User: The target is a pyridoxamine 5'-phosphate oxidase N-terminal domain-containing protein from a Chloroflexota bacterium.

Target sequence: MIKLTPEIQKYVNNALSDGFPMILCSVDEDNKPSLTYYGSTQVHRNDELAIWVRNPNSGTLNRIANNQNVALLYRNIPEHLGWQFHGRAIIVTDPEVALNIYNNSPKLERDRDPEMLGKALIIELDSVTGRNVEMKR

Starting nanobody, numbered sequentially along the chain: QVQLVESGGGLVQAGGSLRLSCAASGSTSSIRLYGWYRQAPGKQRDFLAVITKRGRALYADSVKGRFTISRDNAKNTAYLQMNSLKVEDTAVYYCAAVTDDSKKWNYWGQGTQVTVSS

Modelled complex:
């Protein structure tokens, strides 16, 4: 069962402002991985993360359309925190859900996409691992 | 710090049109988005539309093609043009705004009643 603890939710939601933007790994059709920083990574539900992808032509969106499997990494060395998240990414088509994800993103991210040209992702989590943490769907 | 006042509601025959206005006052230069929502009795508040500073608009599927959101930044006013009204559009209509510094809709109007009769 995946149920993000209050501690994980706090650090994930504040990752950019704390100076530790999260990294997303997505995989193309040839199984080649790509790593991208996403400062908008946020908690969506107890078992889901969300991202506002500012560039609607991002390679991340193209890779996810062909392979939903993703990983995310959180690392905060000063606090001795680290978590790896695995899940399946879904490009959001519901305008209200996308709007809510955009608005919940950090101001720095919204300022870089003031016209909401991007797309929202929801990541349905399958596992969370880290120091003293192991959750599986 | 921002106040929103809706106007333009009322009684209209099915198939008719209404134009709602949302006048903003106070610290209005910080308003990033205007949105329109509605709530029928016994139902949850429904998202209708949102508009950015430069006029990019997004609509709920239920009103796409019939409703148009617009804004006049000089007058600090947002509008909702509602055409081809149906009895199902009967609700209290709310204007909302979010500012540059907020992560959520942090200003709401009092609402204006729209009643569509057959």
């Amino acid at each position: 069962m995946i149920k993000l603890t209050p501690e994980i939710q706090k650090y994930v939601n504040n990752a950019l402002s704390d100076g530790f933007p999260m990294i997303l790994c997505s995989v193309d059709e040839d199984n080649k991985p790509s790593l991208t920083y996403y400062g908008s990574t946020q908690v969506h539900r107890n078992d889901e993360l969300a991202i506002w992808v500012r560039n609607p032509n991002s390679g991340t969106l193209n890779r996810i359309a062909n392979n939903q499997n993703v990983a995310l990494l959180y690392r905060n060395i000063p606090e001795h925190l680290g978590w790896q998240f695995h899940g399946r990414a879904i490009i959001v088509t519901d305008p209200e859900v996308a709007l809510n994800i955009y608005n919940n993103s950090p101001k720095l991210e919204r300022d870089r996409d003031p016209e909401m040209l991007g797309k929202a992702l929801i990541i349905e989590l399958d596992s969370v691992t880290g120091r003293n943490v192991e959750m599986k769907r | 710090q921002v106040q929103l006042v809706e106007s333009g509601g009322g009684l209209v025959q099915a198939g008719g049109s209404l134009r709602l206005s949302c006048a903003a006052s106070g610290s209005t230069s910080s308003i990033r988005l205007y949105g329109w929502y509605r709530q029928a009795p016994g139902k949850q508040r429904d998202f209708l539309a949102v508009i950015t500073k430069r006029g990019r608009a997004l609509y709920a599927d239920s009103v796409k093609g019939r409703f148009t959101i617009s804004r006049d930044n000089a007058k600090n006013t947002a509008y909702l043009q509602m055409n081809s009204l149906k009895v199902e559009d009967t609700a209290v209509y709310y204007c909302a705004a979010v500012t540059d510094d907020s992560k959520k809709w942090n200003y709401w109007g009092q609402g204006t009643q729209v009643t569509v009769s057959s």

Expert: All structures and binding effects discussed here are computed predictions, not measurements.

User: In the binder's CDR2, Arg54 rests against target Glu115 and hydrogen-bonds to it through its own backbone. Does R54K improve or worsen predicted binding?

Expert: It improves it, making this variant the current lead. Lys54 keeps both interactions and the positive charge that suits a glutamate neighbour, so the contacts don't explain the gain.

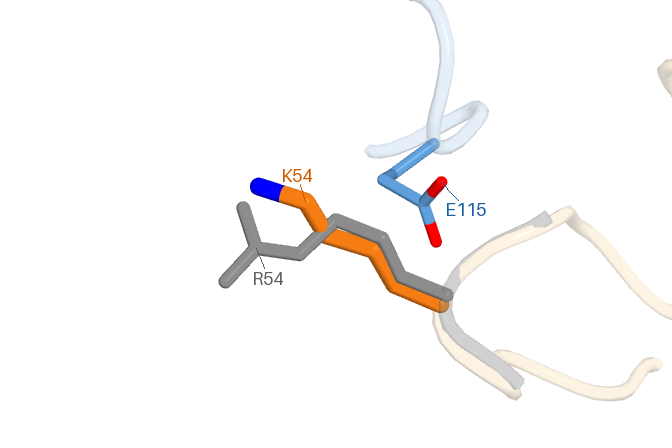
R54K beside target Glu115, with the old side chain in gray, the new one in orange and target residues in blue. Only one of the repeated predictions is pictured each time, with dashes for its possible hydrogen bonds; the description keeps to bonds found in a majority of the models.

User: Also in CDR2, Thr52 hydrogen-bonds to target Glu115 and lies against it and Met116. Arg56 bonds to the backbone of both and leans on Leu117. How does predicted affinity change with T52P plus R56S?

Expert: It falls sharply, and no reliable bound structure emerges. Proline lacks threonine's hydroxyl and serine lacks arginine's reach, so either could loosen the hold on this target loop.

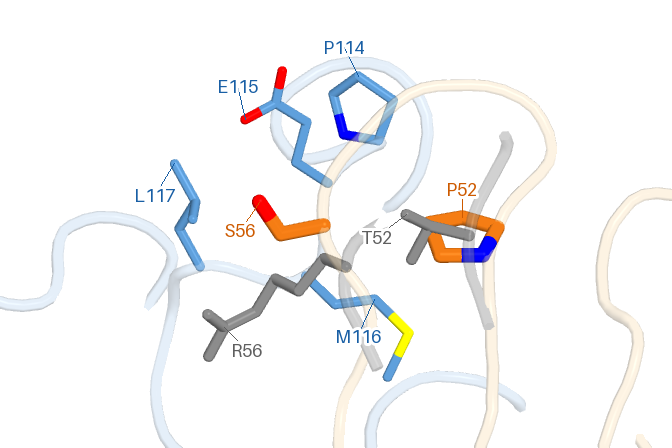
T52P and R56S with target Pro114, Glu115, Met116 and Leu117.

User: Leu33 in CDR1 sits against target Met116, while Lys53 in CDR2 grazes Glu115. Is binding preserved in the L33N, K53R variant?

Expert: It is predicted to be preserved and improved, and both mutations join the lead. Asn33 only brushes target Asn103 and Met116, and Arg53 still grazes Glu115. Met116 gains contact with binder Val50 and largely loses it with Leu58. That repacking may help, but neither mutation can be credited alone.

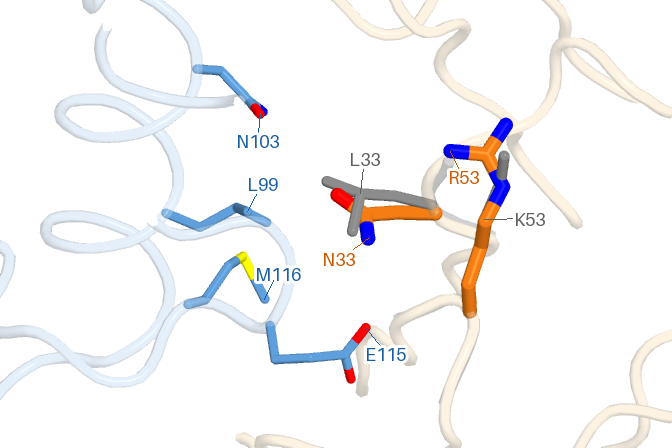
L33N and K53R with target Leu99, Asn103, Glu115 and Met116.

User: Val50 in CDR2 nestles against target Leu99 and Met116, and the backbone of Asp100 in CDR3 hydrogen-bonds to target Arg110. What is your verdict on V50W with D100L?

Expert: Very unfavourable; predicted binding drops steeply, with no dependable placement of the binder. Tryptophan may be too bulky for valine's space, and leucine removes a negative charge near Arg110. Either could be responsible.

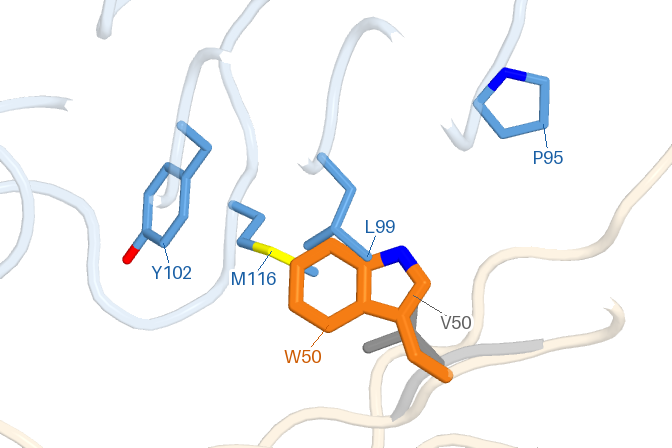
V50W laid onto the earlier design's pose, with target Pro95, Leu99, Tyr102 and Met116.

User: Binder Thr52 and Lys54 both touch and hydrogen-bond to target Glu115, and Thr52 also meets Met116. Does T52E with K54Q help or hurt?

Expert: It hurts predicted binding badly and leaves the pose uncertain. The pair adds a negative charge and removes a positive one beside Glu115, so repulsion is a plausible cause.

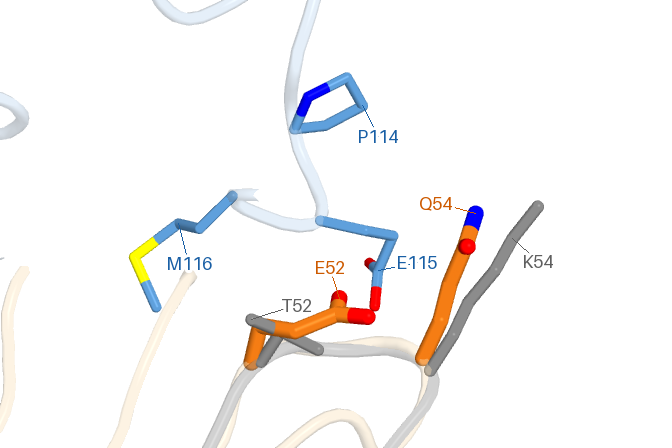
T52E and K54Q laid onto the earlier design's pose, with target Pro114, Glu115 and Met116.

User: Binder Arg53 makes only glancing contact with target Glu115. Describe the change in predicted affinity from R53Q.

Expert: It falls a long way, although Gln53 still skims Glu115. Binder Arg32 trades its hydrogen bond to target Asn103 for a salt bridge with Asp111, and approaches the like-charged Lys107. Binder Lys103 stops nestling against target Asn103 and Asn104, forming a backbone bond to the latter instead. A positive charge at 53 may help position the binder even with little direct contact.

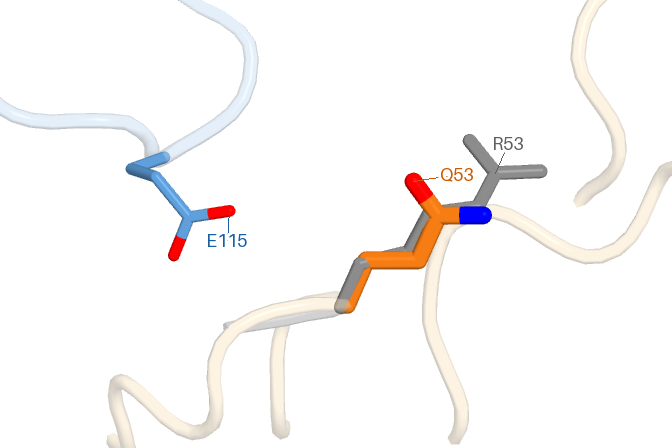
R53Q beside target Glu115.

User: Leu58 in CDR2 lightly touches target Pro95 and Met116. Does binding hold up in the L58I variant?

Expert: Yes, predicted binding is essentially preserved, and the lead keeps leucine. Ile58 makes the same light contacts, as suits a similar hydrophobic side chain. Binder Arg32 settles against target Arg110, while framework Phe47 loses contact with Pro95.

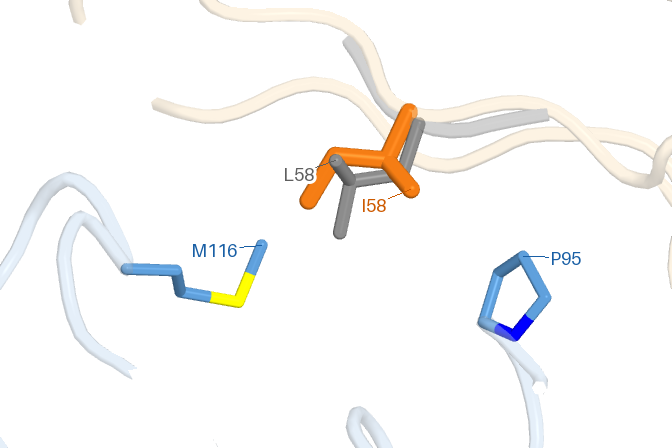
L58I with target Pro95 and Met116.

User: Binder Asn33 brushes target Asn103 and Met116, and Gly55 in CDR2 brushes Glu115. How would you judge N33D with G55T?

Expert: Strongly unfavourable; predicted binding goes down. Asp33 skims only Met116, Thr55 stays at the edge of Glu115, and binder Thr52 loses contact with Met116. Threonine may strain a turn that needs glycine's flexibility, or the new negative charge may be unwelcome.

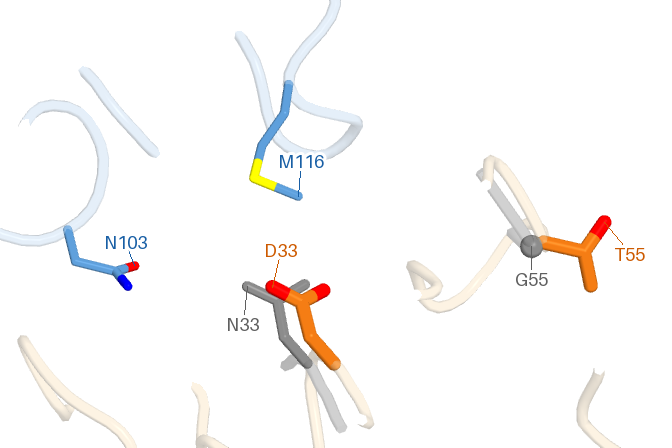
N33D and G55T with target Asn103 and Met116.

User: Binder Gly55 has that faint contact with target Glu115, and Ser102 in CDR3 grazes Asn103 and Arg110. Is binding better or worse with G55S and S102G?

Expert: Much worse, by prediction. Ser55 still grazes Glu115, and Gly102 gains a backbone hydrogen bond to Arg110. However, binder Arg32 swaps target Asn103 for Asp111, Phe47 leaves Pro95, and binder Lys103 loses contact with target Asn103. Both variants that replace Gly55 fare poorly, suggesting glycine matters, though neither isolates it.

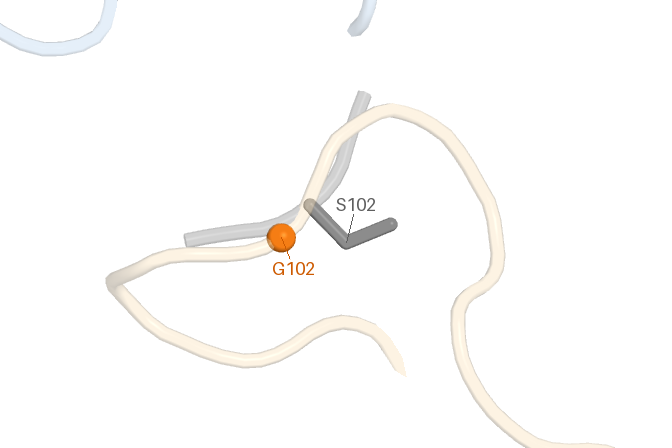
S102G, with no target residue close enough to be drawn.

User: Binder Lys54 lies against target Glu115 and bonds to it through its backbone, as Asp100's backbone bonds to Arg110. What happens to predicted affinity with K54R and D100P?

Expert: It drops steeply, even though those contacts survive and binder Asp101 gains a salt bridge with target Lys107. The contacts don't account for this. K54R undoes an earlier gain, and proline may add to the cost by constraining CDR3 and removing a charge near Arg110.

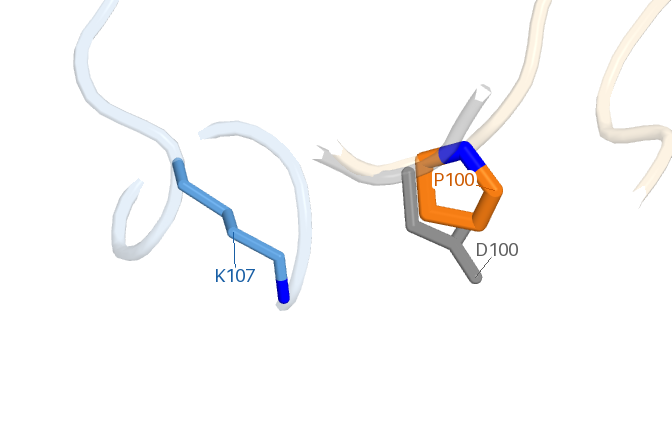
D100P with target Lys107.

User: Returning to binder Leu58, at the fringe of target Pro95 and Met116, is binding preserved with L58N?

Expert: No, predicted binding is greatly reduced, and no trustworthy complex forms in the model. Since isoleucine is tolerated, the position probably needs hydrophobic character, either to shelter those nonpolar target residues or to support the binder's own structure.

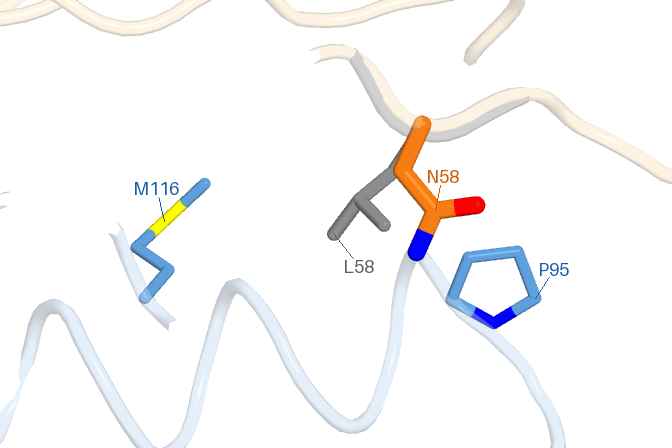
L58N laid onto the earlier design's pose, with target Pro95 and Met116.

User: What verdict would you give R53E, where the binder's arginine skims target Glu115?

Expert: Very unfavourable; predicted binding goes down. Glu53 remains near Glu115, now with like charge. Binder Arg32 again switches from target Asn103 to Asp111, Thr52 loses Met116, and Asp100 loses its bond to Arg110. Since neutral glutamine also does badly, losing the positive charge likely matters, beyond any repulsion.

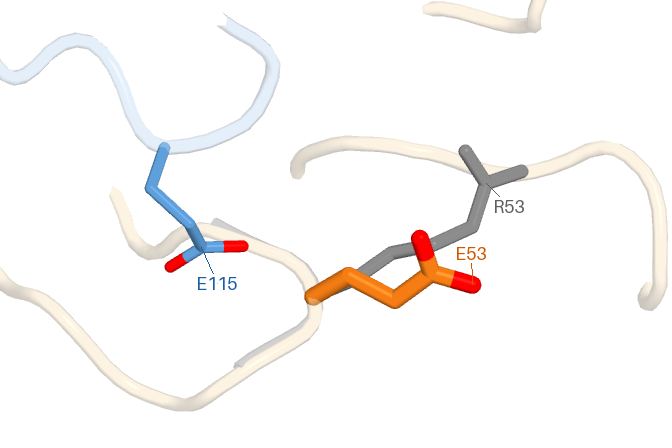
R53E beside target Glu115.

User: Arg32 in CDR1 hydrogen-bonds to target Asn103 and sits near the like-charged Arg110. Binder Arg56 bonds to the backbone of Glu115 and Met116 and touches Leu117. Does R32N with R56V strengthen or weaken binding?

Expert: The prediction is far weaker binding, with no settled pose. Valine's side chain cannot hydrogen-bond, and asparagine may be too short to reach Asn103. Their separate effects are unknown.

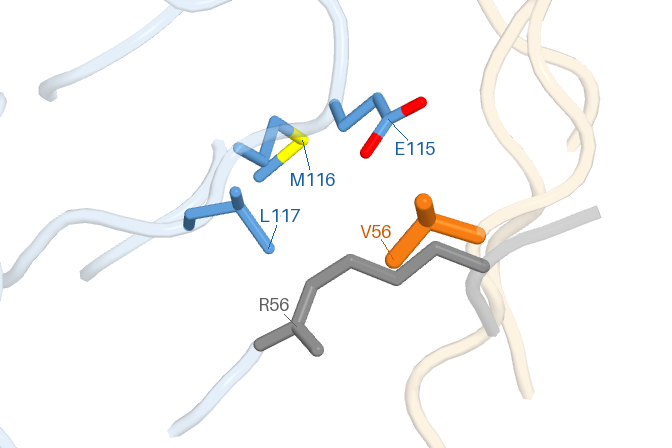
R56V with target Glu115, Met116 and Leu117.

User: In CDR3, Val98 has no consistent target contact, and Ser102 just reaches target Asn103 and Arg110. How does predicted affinity respond to V98I with S102A?

Expert: It rises, and this variant becomes the lead. Ile98 now rests against Asn103, and Ala102's backbone hydrogen-bonds to Arg110. Isoleucine's extra carbon plausibly fills a gap, while alanine may favour a suitable loop shape. Gly102 makes the same bond in a much poorer variant, so that bond alone guarantees nothing.

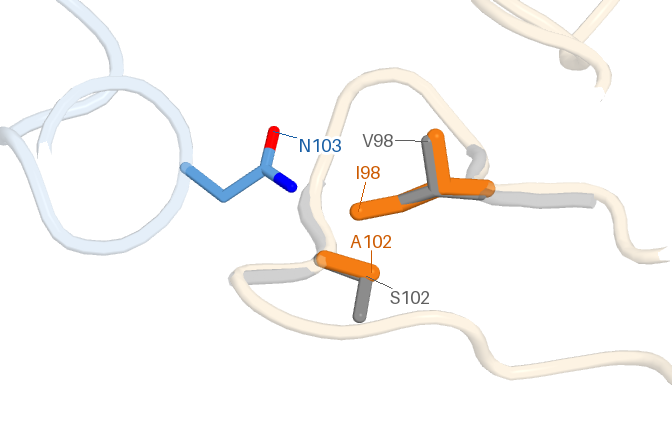
S102A and V98I with target Asn103.

User: Binder Lys54 touches and bonds to target Glu115, while Arg56 holds the Glu115 and Met116 backbone and meets Leu117. Is binding retained in the K54V, R56D variant?

Expert: No, predicted binding is severely reduced, and the binder cannot be placed with confidence. Removing both positive charges and adding a negative one probably clashes with Glu115, and aspartate cannot donate arginine's hydrogen bonds.

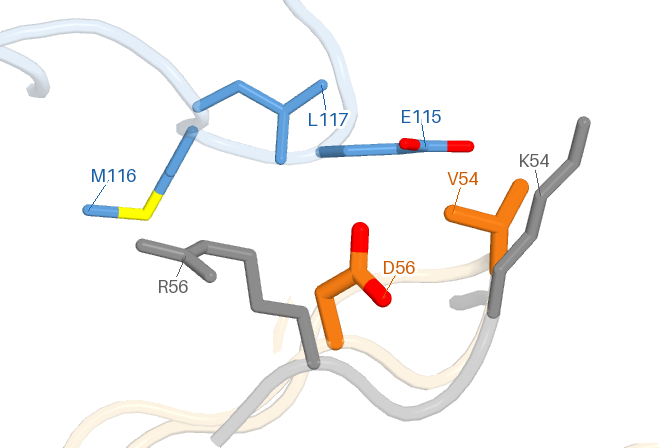
R56D and K54V with target Glu115, Met116 and Leu117.

User: Binder Arg32 bonds to target Asn103 and lies against Arg110, and Arg56 has those same backbone bonds and its Leu117 contact. What is the verdict on R32K with R56Y?

Expert: Highly unfavourable; predicted binding goes down. Lys32 moves to target Tyr102, touching it and hydrogen-bonding to it and to the Pro114 backbone. Tyr56 keeps Leu117 but loses the backbone bonds, and binder Lys103 loses contact with target Asn103. The new bonds apparently do not make up for what the arginines supply.

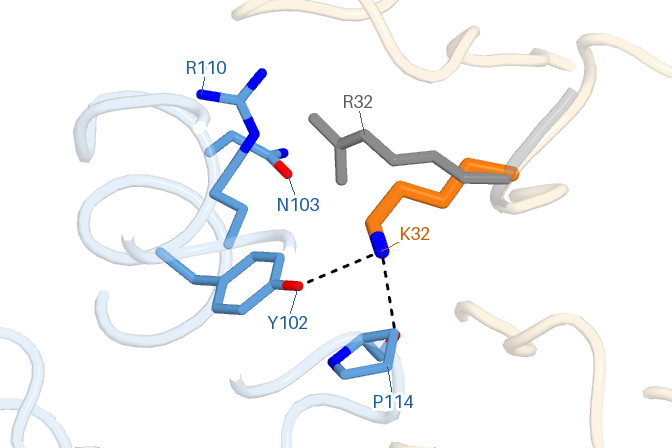
R32K with target Tyr102, Asn103, Arg110 and Pro114.

User: Which design is best overall?

Expert: The one carrying L33N, K53R, R54K, V98I and S102A. Its predicted binding is far better than the starting nanobody's, and its interface is modelled with confidence.

Final sequence: QVQLVESGGGLVQAGGSLRLSCAASGSTSSIRNYGWYRQAPGKQRDFLAVITRKGRALYADSVKGRFTISRDNAKNTAYLQMNSLKVEDTAVYYCAAITDDAKKWNYWGQGTQVTVSS

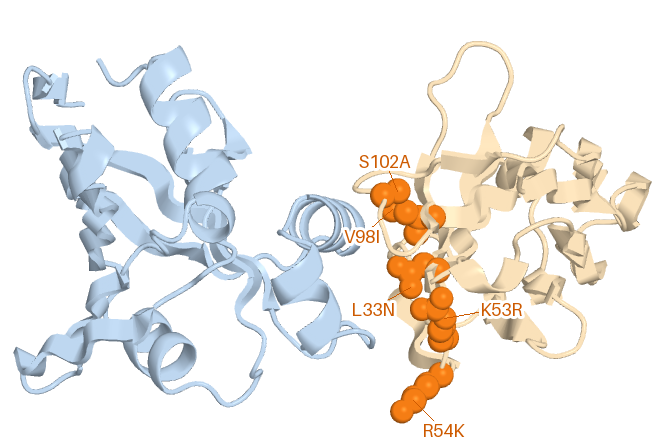
The final complex, with the target in pale blue, the binder in pale orange and side chains that differ from the start as orange spheres.

User: What does this target want from a binder?

Expert: The predictions favour a positively charged CDR2 facing the target loop from Glu115 to Leu117. That means a small hydrogen-bonding threonine at 52, arginine at 53, lysine at 54, and arginine at 56 to reach the target backbone. Gly55 also looks worth keeping. The evidence for 52, 55 and 56 comes only from paired mutations.

Around target Pro95, Glu96, Leu99 and Met116, they favour hydrophobic support from binder Phe47, Val50 and Trp105, with leucine or isoleucine at 58. Target Asn103 is met by binder Arg32, Ile98 and Lys103, while the backbones of Asp100 and Ala102 bond to target Arg110.

The predictions argue against acidic residues or lost positive charge near Glu115, a polar residue at 58, and probably great bulk at 50 or proline at 52 or 100. A new salt bridge is no assurance of progress: every variant in which binder Arg32 leaves target Asn103 for Asp111 is predicted to bind far worse.